The target was a type II toxin-antitoxin system toxin of the PemK/MazF family, from Alphaproteobacteria.

Target sequence: MVAAQDQFPDAGDLYWLDFGEASGHEQSGRRPALVVSPRSYNSSSSFVVVCPVTRQSKPWPYKVPLVASSEISGFVLVDQVRSVDRRLRLRRFGGRASDDSLSEVRSVLASILGIPVAP

Starting nanobody, numbered sequentially along the chain: QVQLVESGGGLVQAGGSLRLSCAASGSTISSYNIGWYRQAPGKQRDFLAVITSGGRILYADSVKGRFTISRDNAKNTAYLQMNSLKVEDTAVYYCAAWRYGGDKNVYWGQGTQVTVSS

Computed backbone of the complex, before any changes:
């Protein structure tokens, strides 16, 4: 019987994350995030790479609007990308972002990281 | 170094329509994300809609299906078509512009008043 590994997160998935106790400017508790690492990485790692999602609408150059088939709405905070422990932090699947939203997030990530993108 | 001026606000009956314009000067808007926001007295500024430089669009749930954001890069102007207006849509409406990976500035217009009467 195949284990639950065929349900690993994939790029474009939205999850509610458990951030635990806050430190400094971080909020504690459950917050939504967009998975940006592909399933091939996520299934072979203890980690997953995510960008938090906020409902705060104040524009910021590294916020990307989230279009999703999901109860999660708002903006992806691309400059707050982080690696988190998959089993410790990911709690509940929250739907999927549109392909367009994910592509825009990845383009902004490449820009932040100085990775050239082809025309 | 983009300057934004909103126009098209006014008094309208509930159920009516208005089209807001956000005219830009100082730079072309083609590389900017353009967003529409509103603020009612005593409330925080709320997100309504955004159209990214790549053409992707997001609407707040409260306006989805009623409002349409668009841009005309040749006219250096963005628009918000507002249909089926409700009294709770009464607010000052602002447009904003920003770009990814550029300067960290967010440029705002002065706003235009929309008042929806019952």
């Amino acid at each position: 019987m195949v284990a639950a590994q065929d349900q690993f997160p994939d790029a474009g998935d939205l999850y509610w994350l458990d951030f635990g106790e806050a430190s400094g400017h971080e909020q504690s508790g459950r917050r939504p995030a967009l998975v940006v690492s592909p399933r091939s990485y996520n299934s072979s790692s203890s980690f997953v790479v995510v960008c938090p999602v906020t409902r705060q609408s104040k524009p910021w150059p590294y916020k990307v609007p989230l279009v999703a088939s999901s109860e999660i709405s708002g903006f992806v905070l691309v400059d707050q990308v982080r690696s988190v422990d998959r089993r410790l932090r990911l709690r509940r699947f929250g739907g999927r972002a549109s392909d367009d939203s994910l592509s825009e997030v990845r383009s902004v990530l490449a820009s932040i990281l100085g990775i050239p993108v082809a025309p | 170094q983009v300057q934004l001026v909103e126009s098209g606000g006014g008094l309208v009956q509930a159920g009516g329509s208005l089209r807001l314009s956000c005219a830009a000067s100082g730079s072309t808007i083609s590389s900017y994300n353009i967003g529409w926001y509103r603020q009612a007295p005593g409330k925080q500024r709320d997100f309504l809609a955004v159209i990214t430089s790549g053409g992707r669009i997001l609407y707040a749930d409260s306006v989805k299906g009623r409002f349409t954001i668009s841009r005309d890069n040749a006219k250096n102007t963005a628009y918000l078509q507002m249909n089926s207006l409700k009294v709770e849509d009464t607010a000052v409406y602002y447009c904003a512009a920003w770009r990814y990976g550029g300067d960290k500035n967010v440029y705002w217009g002065q706003g235009t008043q929309v008042t929806v009467s019952s």

All structures and effects on binding described here were predicted by computation, not measured.

Trial 1 made W98I in the binder's CDR3 and was predicted to be harmful. W98 had lain against target P59 and P61 and hydrogen-bonded to the backbone of target W60. With isoleucine, the complex could not be modelled reliably. A broad ring probably suited this proline-rich loop better than a short, branched side chain.

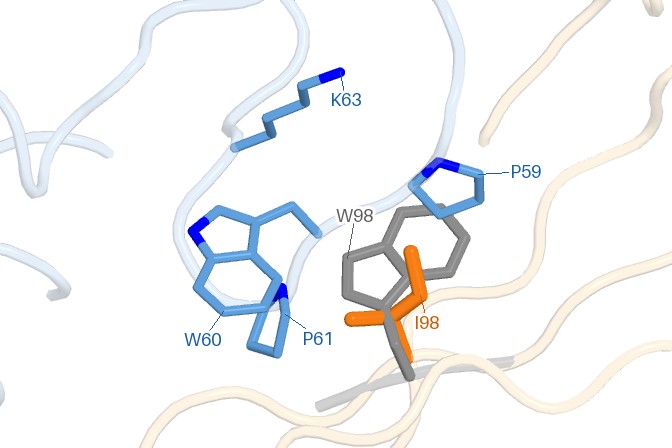
W98I laid onto the parent's pose near target P59, W60, P61 and K63, with the old side chain gray, the new one orange and target residues blue. These views use one predicted model apiece and draw its polar contacts as dashes; only those that persist from model to model count as bonds in the text.

Trial 2 tested Y100Q, also in CDR3, and this too was predicted to be harmful. The tyrosine had touched target P61, V64, E104 and V108 and hydrogen-bonded to the backbone of target K63. The variant had no dependable pose. Glutamine could still offer hydrogen bonds, so the missing aromatic surface was the likelier cause.

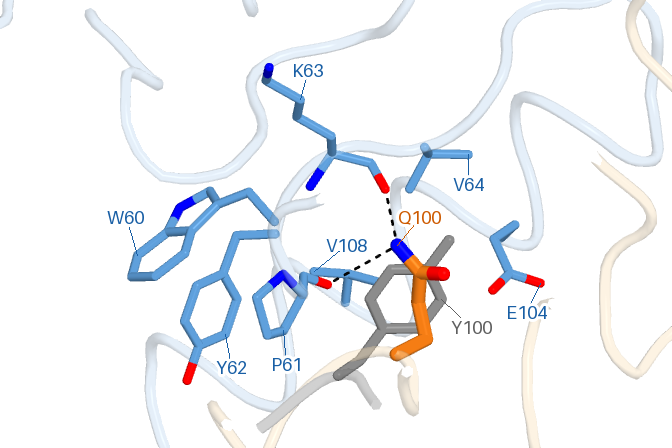
Y100Q with target W60 through V64, E104 and V108.

In trial 3, L58N in CDR2 was predicted to harm binding. The leucine had rested on target P65 and F75, and with asparagine the binder's placement became uncertain. This parent may have relied on that nonpolar contact.

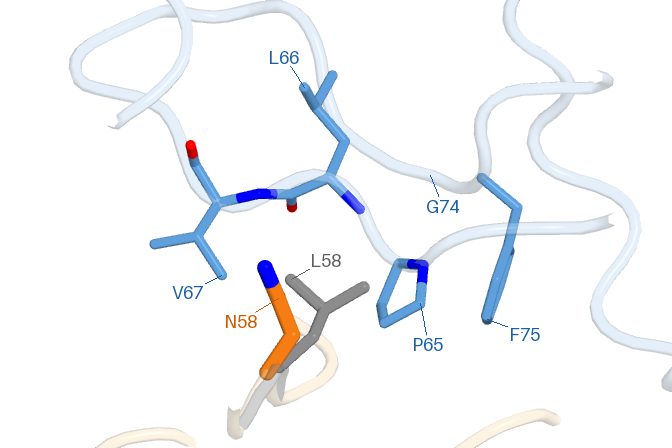
L58N laid onto the parent's pose near target P65, L66, V67, G74 and F75.

The CDR3 edit of trial 4, R99I, was predicted to be harmless but no help. The arginine had only grazed target P61, and isoleucine made no lasting contact. Binder W98 lost its hydrogen bond to target W60 at no apparent cost, suggesting that this bond was dispensable. The parent was kept.

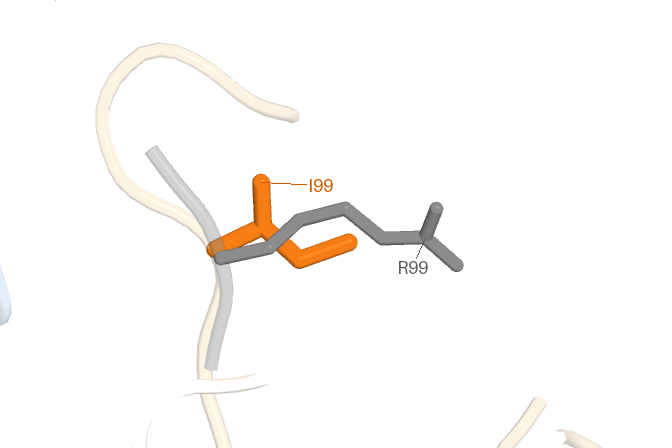
R99I with the old binder laid onto the new pose and no target residue near enough to draw.

Trial 5 introduced V106A in CDR3, which was predicted to be very helpful and became the parent. Alanine sat against target P59 just as valine had, but contacts shifted elsewhere. Binder R56 traded a hydrogen bond to the backbone of target D100 for bonds to target S101 and the P65 backbone. Binder Y100 gained a hydrogen bond to target E104, while binder W98 lost its contact with target P61 and its bond to target W60. The smaller side chain may have let the whole binder settle differently.

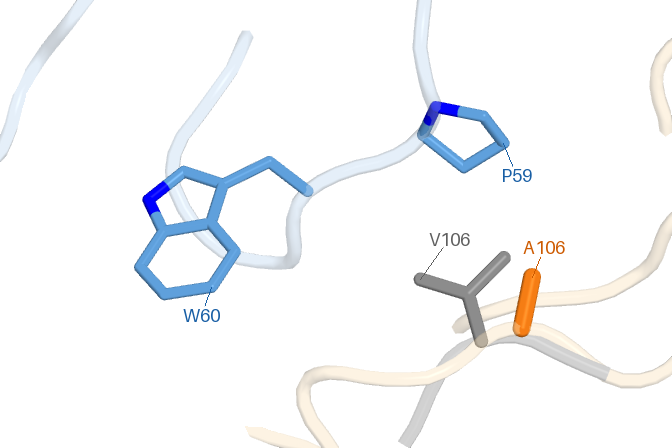
V106A beside target P59 and W60.

For trial 6, the edit was L58D and the predicted effect was harmful. Aspartate gave up leucine's contacts with target P65 and F75 and touched target V67 instead. A charged group was probably a poor partner for these nonpolar residues.

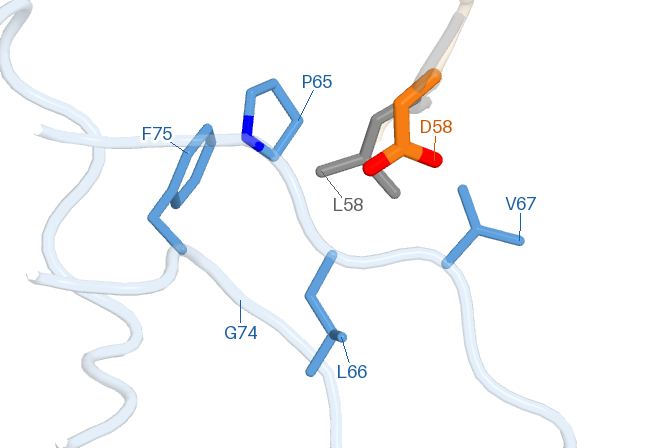
L58D with target P65, L66, V67, G74 and F75.

L58I, in trial 7, was predicted to be very harmful. Isoleucine likewise left target P65 and F75 for V67, and in CDR3, binder N105 replaced binder K104 against target W60. Being hydrophobic was evidently not enough. Branching next to the backbone may have changed how the binder sat, though the contacts did not explain the size of the loss.

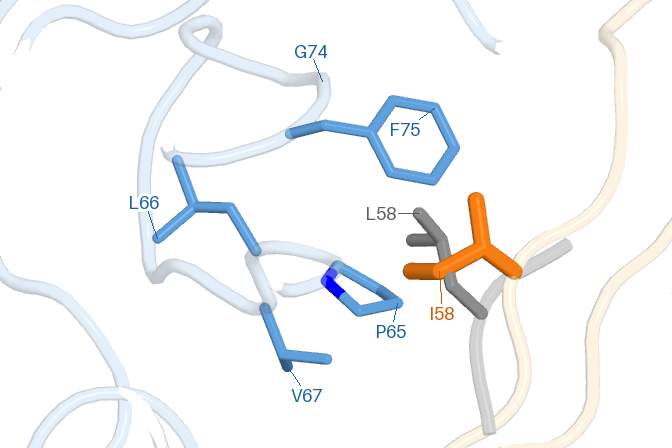
L58I with target P65, L66, V67, G74 and F75.

Trial 8 placed G54S in CDR2, an edit predicted to be helpful and carried forward. Glycine had made no stable contact, whereas serine hydrogen-bonded to target E104. A small, neutral hydroxyl donor appeared to suit this carboxylate on the target's helix.

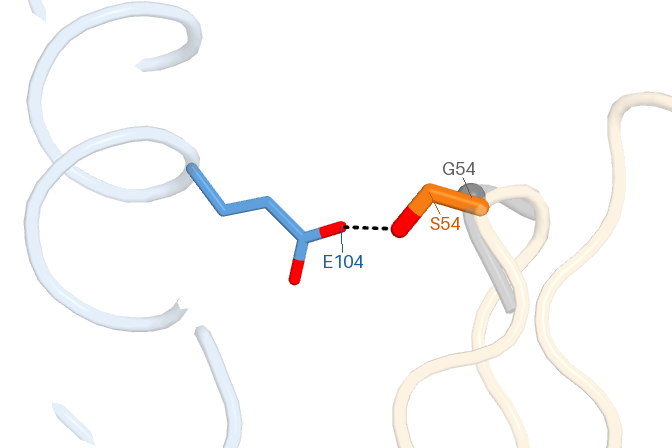
G54S next to target E104.

Trial 9 changed the binder's CDR3 by K104L and was predicted to be harmful. Lysine had lain against target W60, and leucine kept that contact while adding target P61. The contacts alone did not account for the outcome.

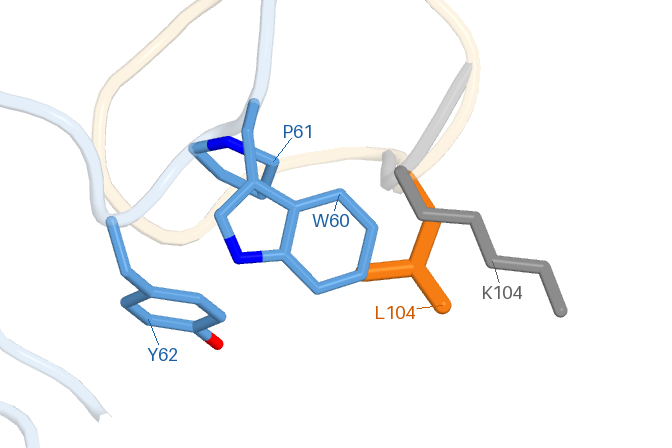
K104L with target W60, P61 and Y62.

In trial 10, the CDR2 edit V50L was also predicted to do harm. Valine had touched target P65, and leucine reached both P65 and target F75. The extra bulk may have crowded a spot that valine already filled adequately.

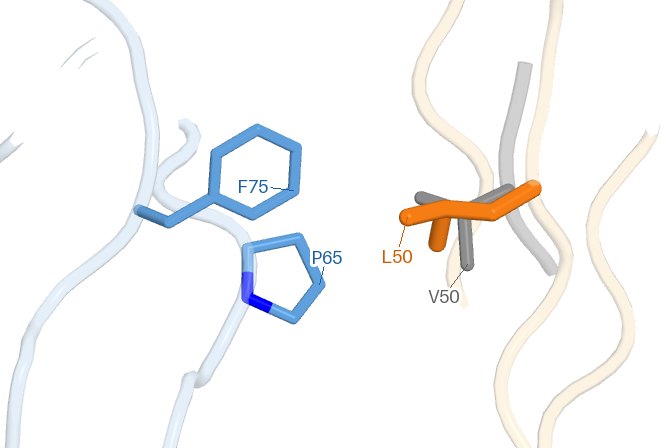
V50L with target P65 and F75.

Trial 11 combined Y100S and D103Y in CDR3, and the pair was predicted to be very harmful. In the parent, Y100 had contacted target V64, E104 and V108 and hydrogen-bonded to E104, while binder D103 had only brushed target P61. No trustworthy pose emerged for the variant. Losing the ring at position 100 was a plausible cause, given trial 2, but the two edits could not be separated.

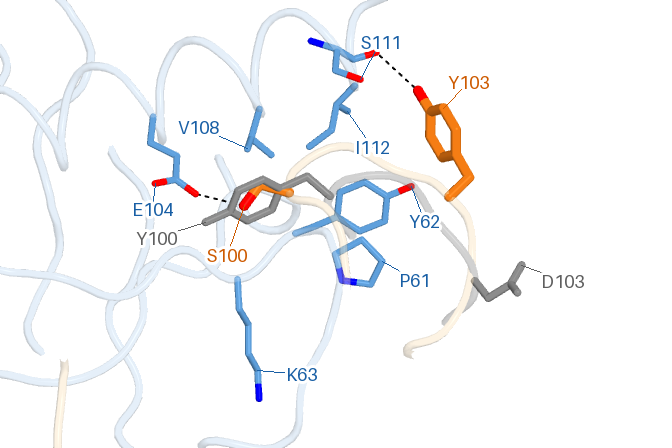
Y100S and D103Y with target P61, Y62, K63, E104, V108, S111 and I112.

Trial 12 paired R56L with L58S in CDR2; together they were predicted to be helpful, and the variant became the parent. Arginine had formed a salt bridge with target E104 and hydrogen bonds to target S101 and the P65 backbone. Leucine lost these, but stayed against target D100, S101 and E104 and added nonpolar packing with target P65 and V67. At binder position 58, serine gave up leucine's packing on target P65 and F75 and only skimmed target P65, L66 and V67. L56 may have taken over some of the nonpolar role of L58, which would explain why a polar residue was now tolerated there. Neither edit was tested alone, so the credit belonged to the pair.

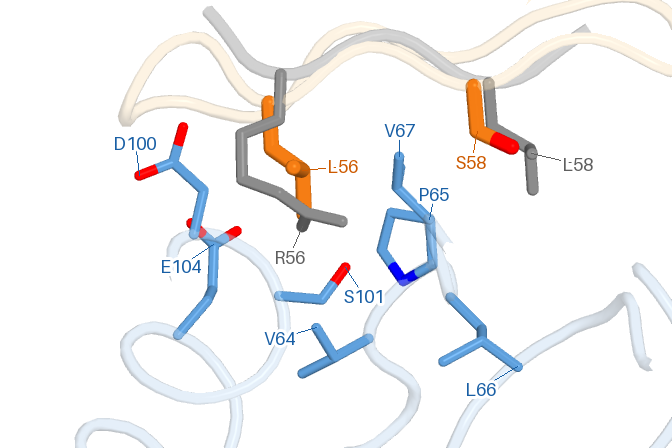
R56L and L58S with target V64, P65, L66, V67, D100, S101 and E104.

S58Y, the edit in trial 13, was predicted to be harmless, with no real gain. Where serine had hardly reached the target, tyrosine lay against target P65, L66, G74 and F75 and hydrogen-bonded to the G74 backbone. Binder L56 meanwhile lost touch with target S101. With L56 present, filling position 58 seemed to matter little, and serine stayed.

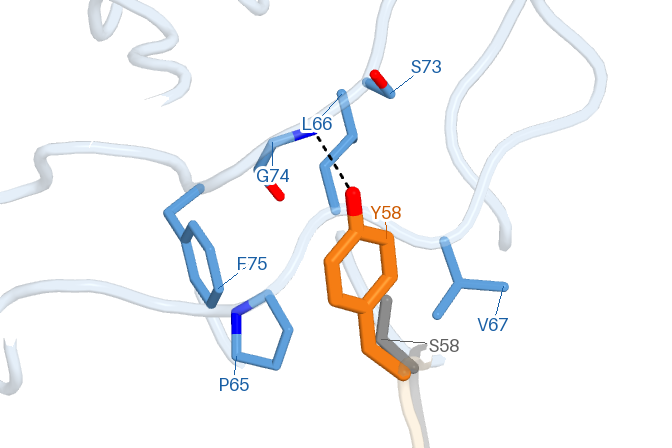
S58Y with target P65, L66, V67, S73, G74 and F75.

Trial 14 joined S54D in CDR2 with R99F in CDR3 and was predicted to be harmful. Aspartate replaced serine's hydrogen bond to target E104 with a negative charge close to that carboxylate. Phenylalanine, like the arginine before it, scarcely met target P61. Charge repulsion was the likelier explanation, especially as binder position 99 had tolerated isoleucine, but neither edit was isolated.

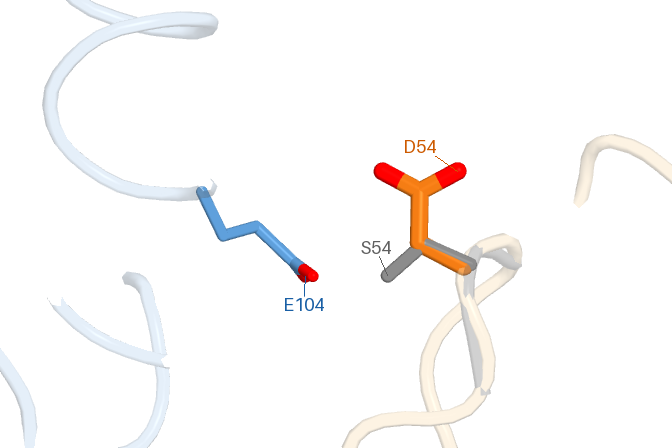
S54D next to target E104.

The prediction for T52F in CDR2, in trial 15, was very harmful. Threonine had fitted against target P65 and E104 and hydrogen-bonded to the latter. With phenylalanine, the model found no convincing placement. The ring could not supply that bond and was probably too large for the space.

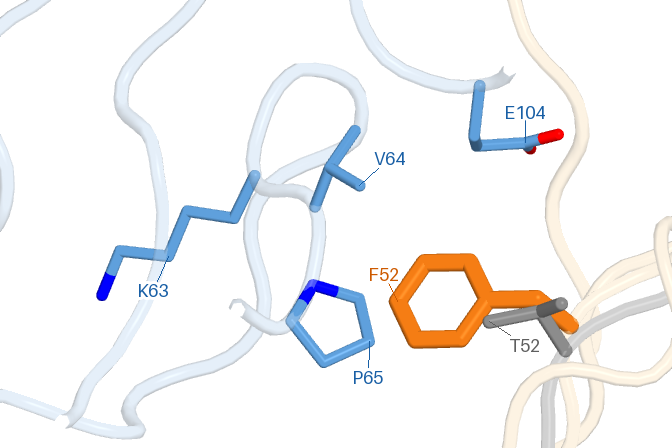
T52F with target K63, V64, P65 and E104.

Trial 16 made G102L in CDR3, which was predicted to be harmless and was not kept. Glycine and leucine both made only glancing contact with target P61. Binder K104 gained a contact with that proline, without evident benefit.

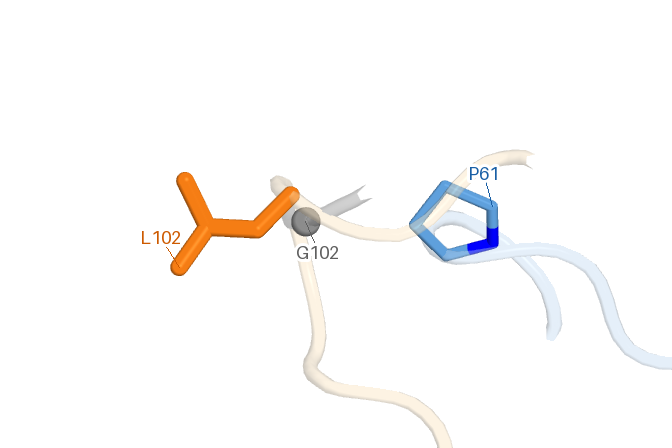
G102L near target P61.

In trial 17, T28S in CDR1 was predicted to leave binding about unchanged. Neither threonine nor serine held a contact with the target, so the lost methyl group presumably had no role at the interface. The parent stood.

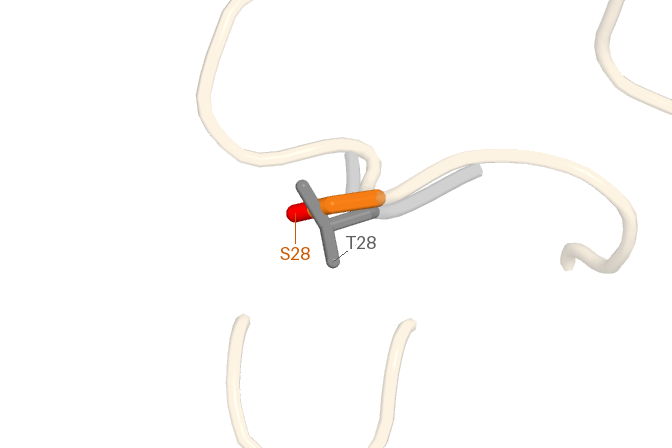
T28S, with no target residue near enough to draw.

The best design was the trial 12 variant, carrying G54S, R56L, L58S and V106A. It had a confidently modelled interface and was predicted to bind far better than the starting nanobody.

Final sequence: QVQLVESGGGLVQAGGSLRLSCAASGSTISSYNIGWYRQAPGKQRDFLAVITSSGLISYADSVKGRFTISRDNAKNTAYLQMNSLKVEDTAVYYCAAWRYGGDKNAYWGQGTQVTVSS

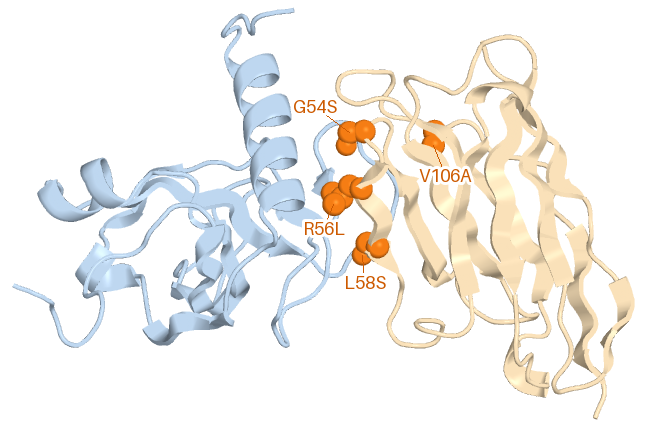
The whole final complex, with the target pale blue, the binder pale orange and the side chains that differ from the start as orange spheres.

The predictions favored a binder that covered the target's S57 to P61 loop, the strand around P65 and the helix bearing E104. At the loop, binder Y37, W98 and W108 set aromatic rings against target P59, and a small residue, alanine, was preferred beside them at position 106. Binder K104 lay on target W60, the backbone of binder G101 hydrogen-bonded to that of target P61, and binder F47 reached target S57 and F75.

At the strand and helix, the predictions favored compact side chains at binder positions 50 and 52, and tyrosine at 100 against target V64 and V108. Target E104 was well served by neutral hydroxyl donors, from binder T52, S54 and Y100. A salt bridge to it was not required: leucine at binder position 56, together with serine at 58, was preferred to the original arginine and leucine.

The edits to avoid were those that removed the rings at binder 98 or 100, added bulk at 50 or 52, put leucine at 104, or, probably, brought a negative charge near target E104. Binder position 58 appeared to depend on its neighbor, faring poorly as asparagine, aspartate or isoleucine alongside R56, yet accepting serine or tyrosine alongside L56. The single edits at binder 28, 99 and 102, which had little or no contact with the target, offered no predicted gain.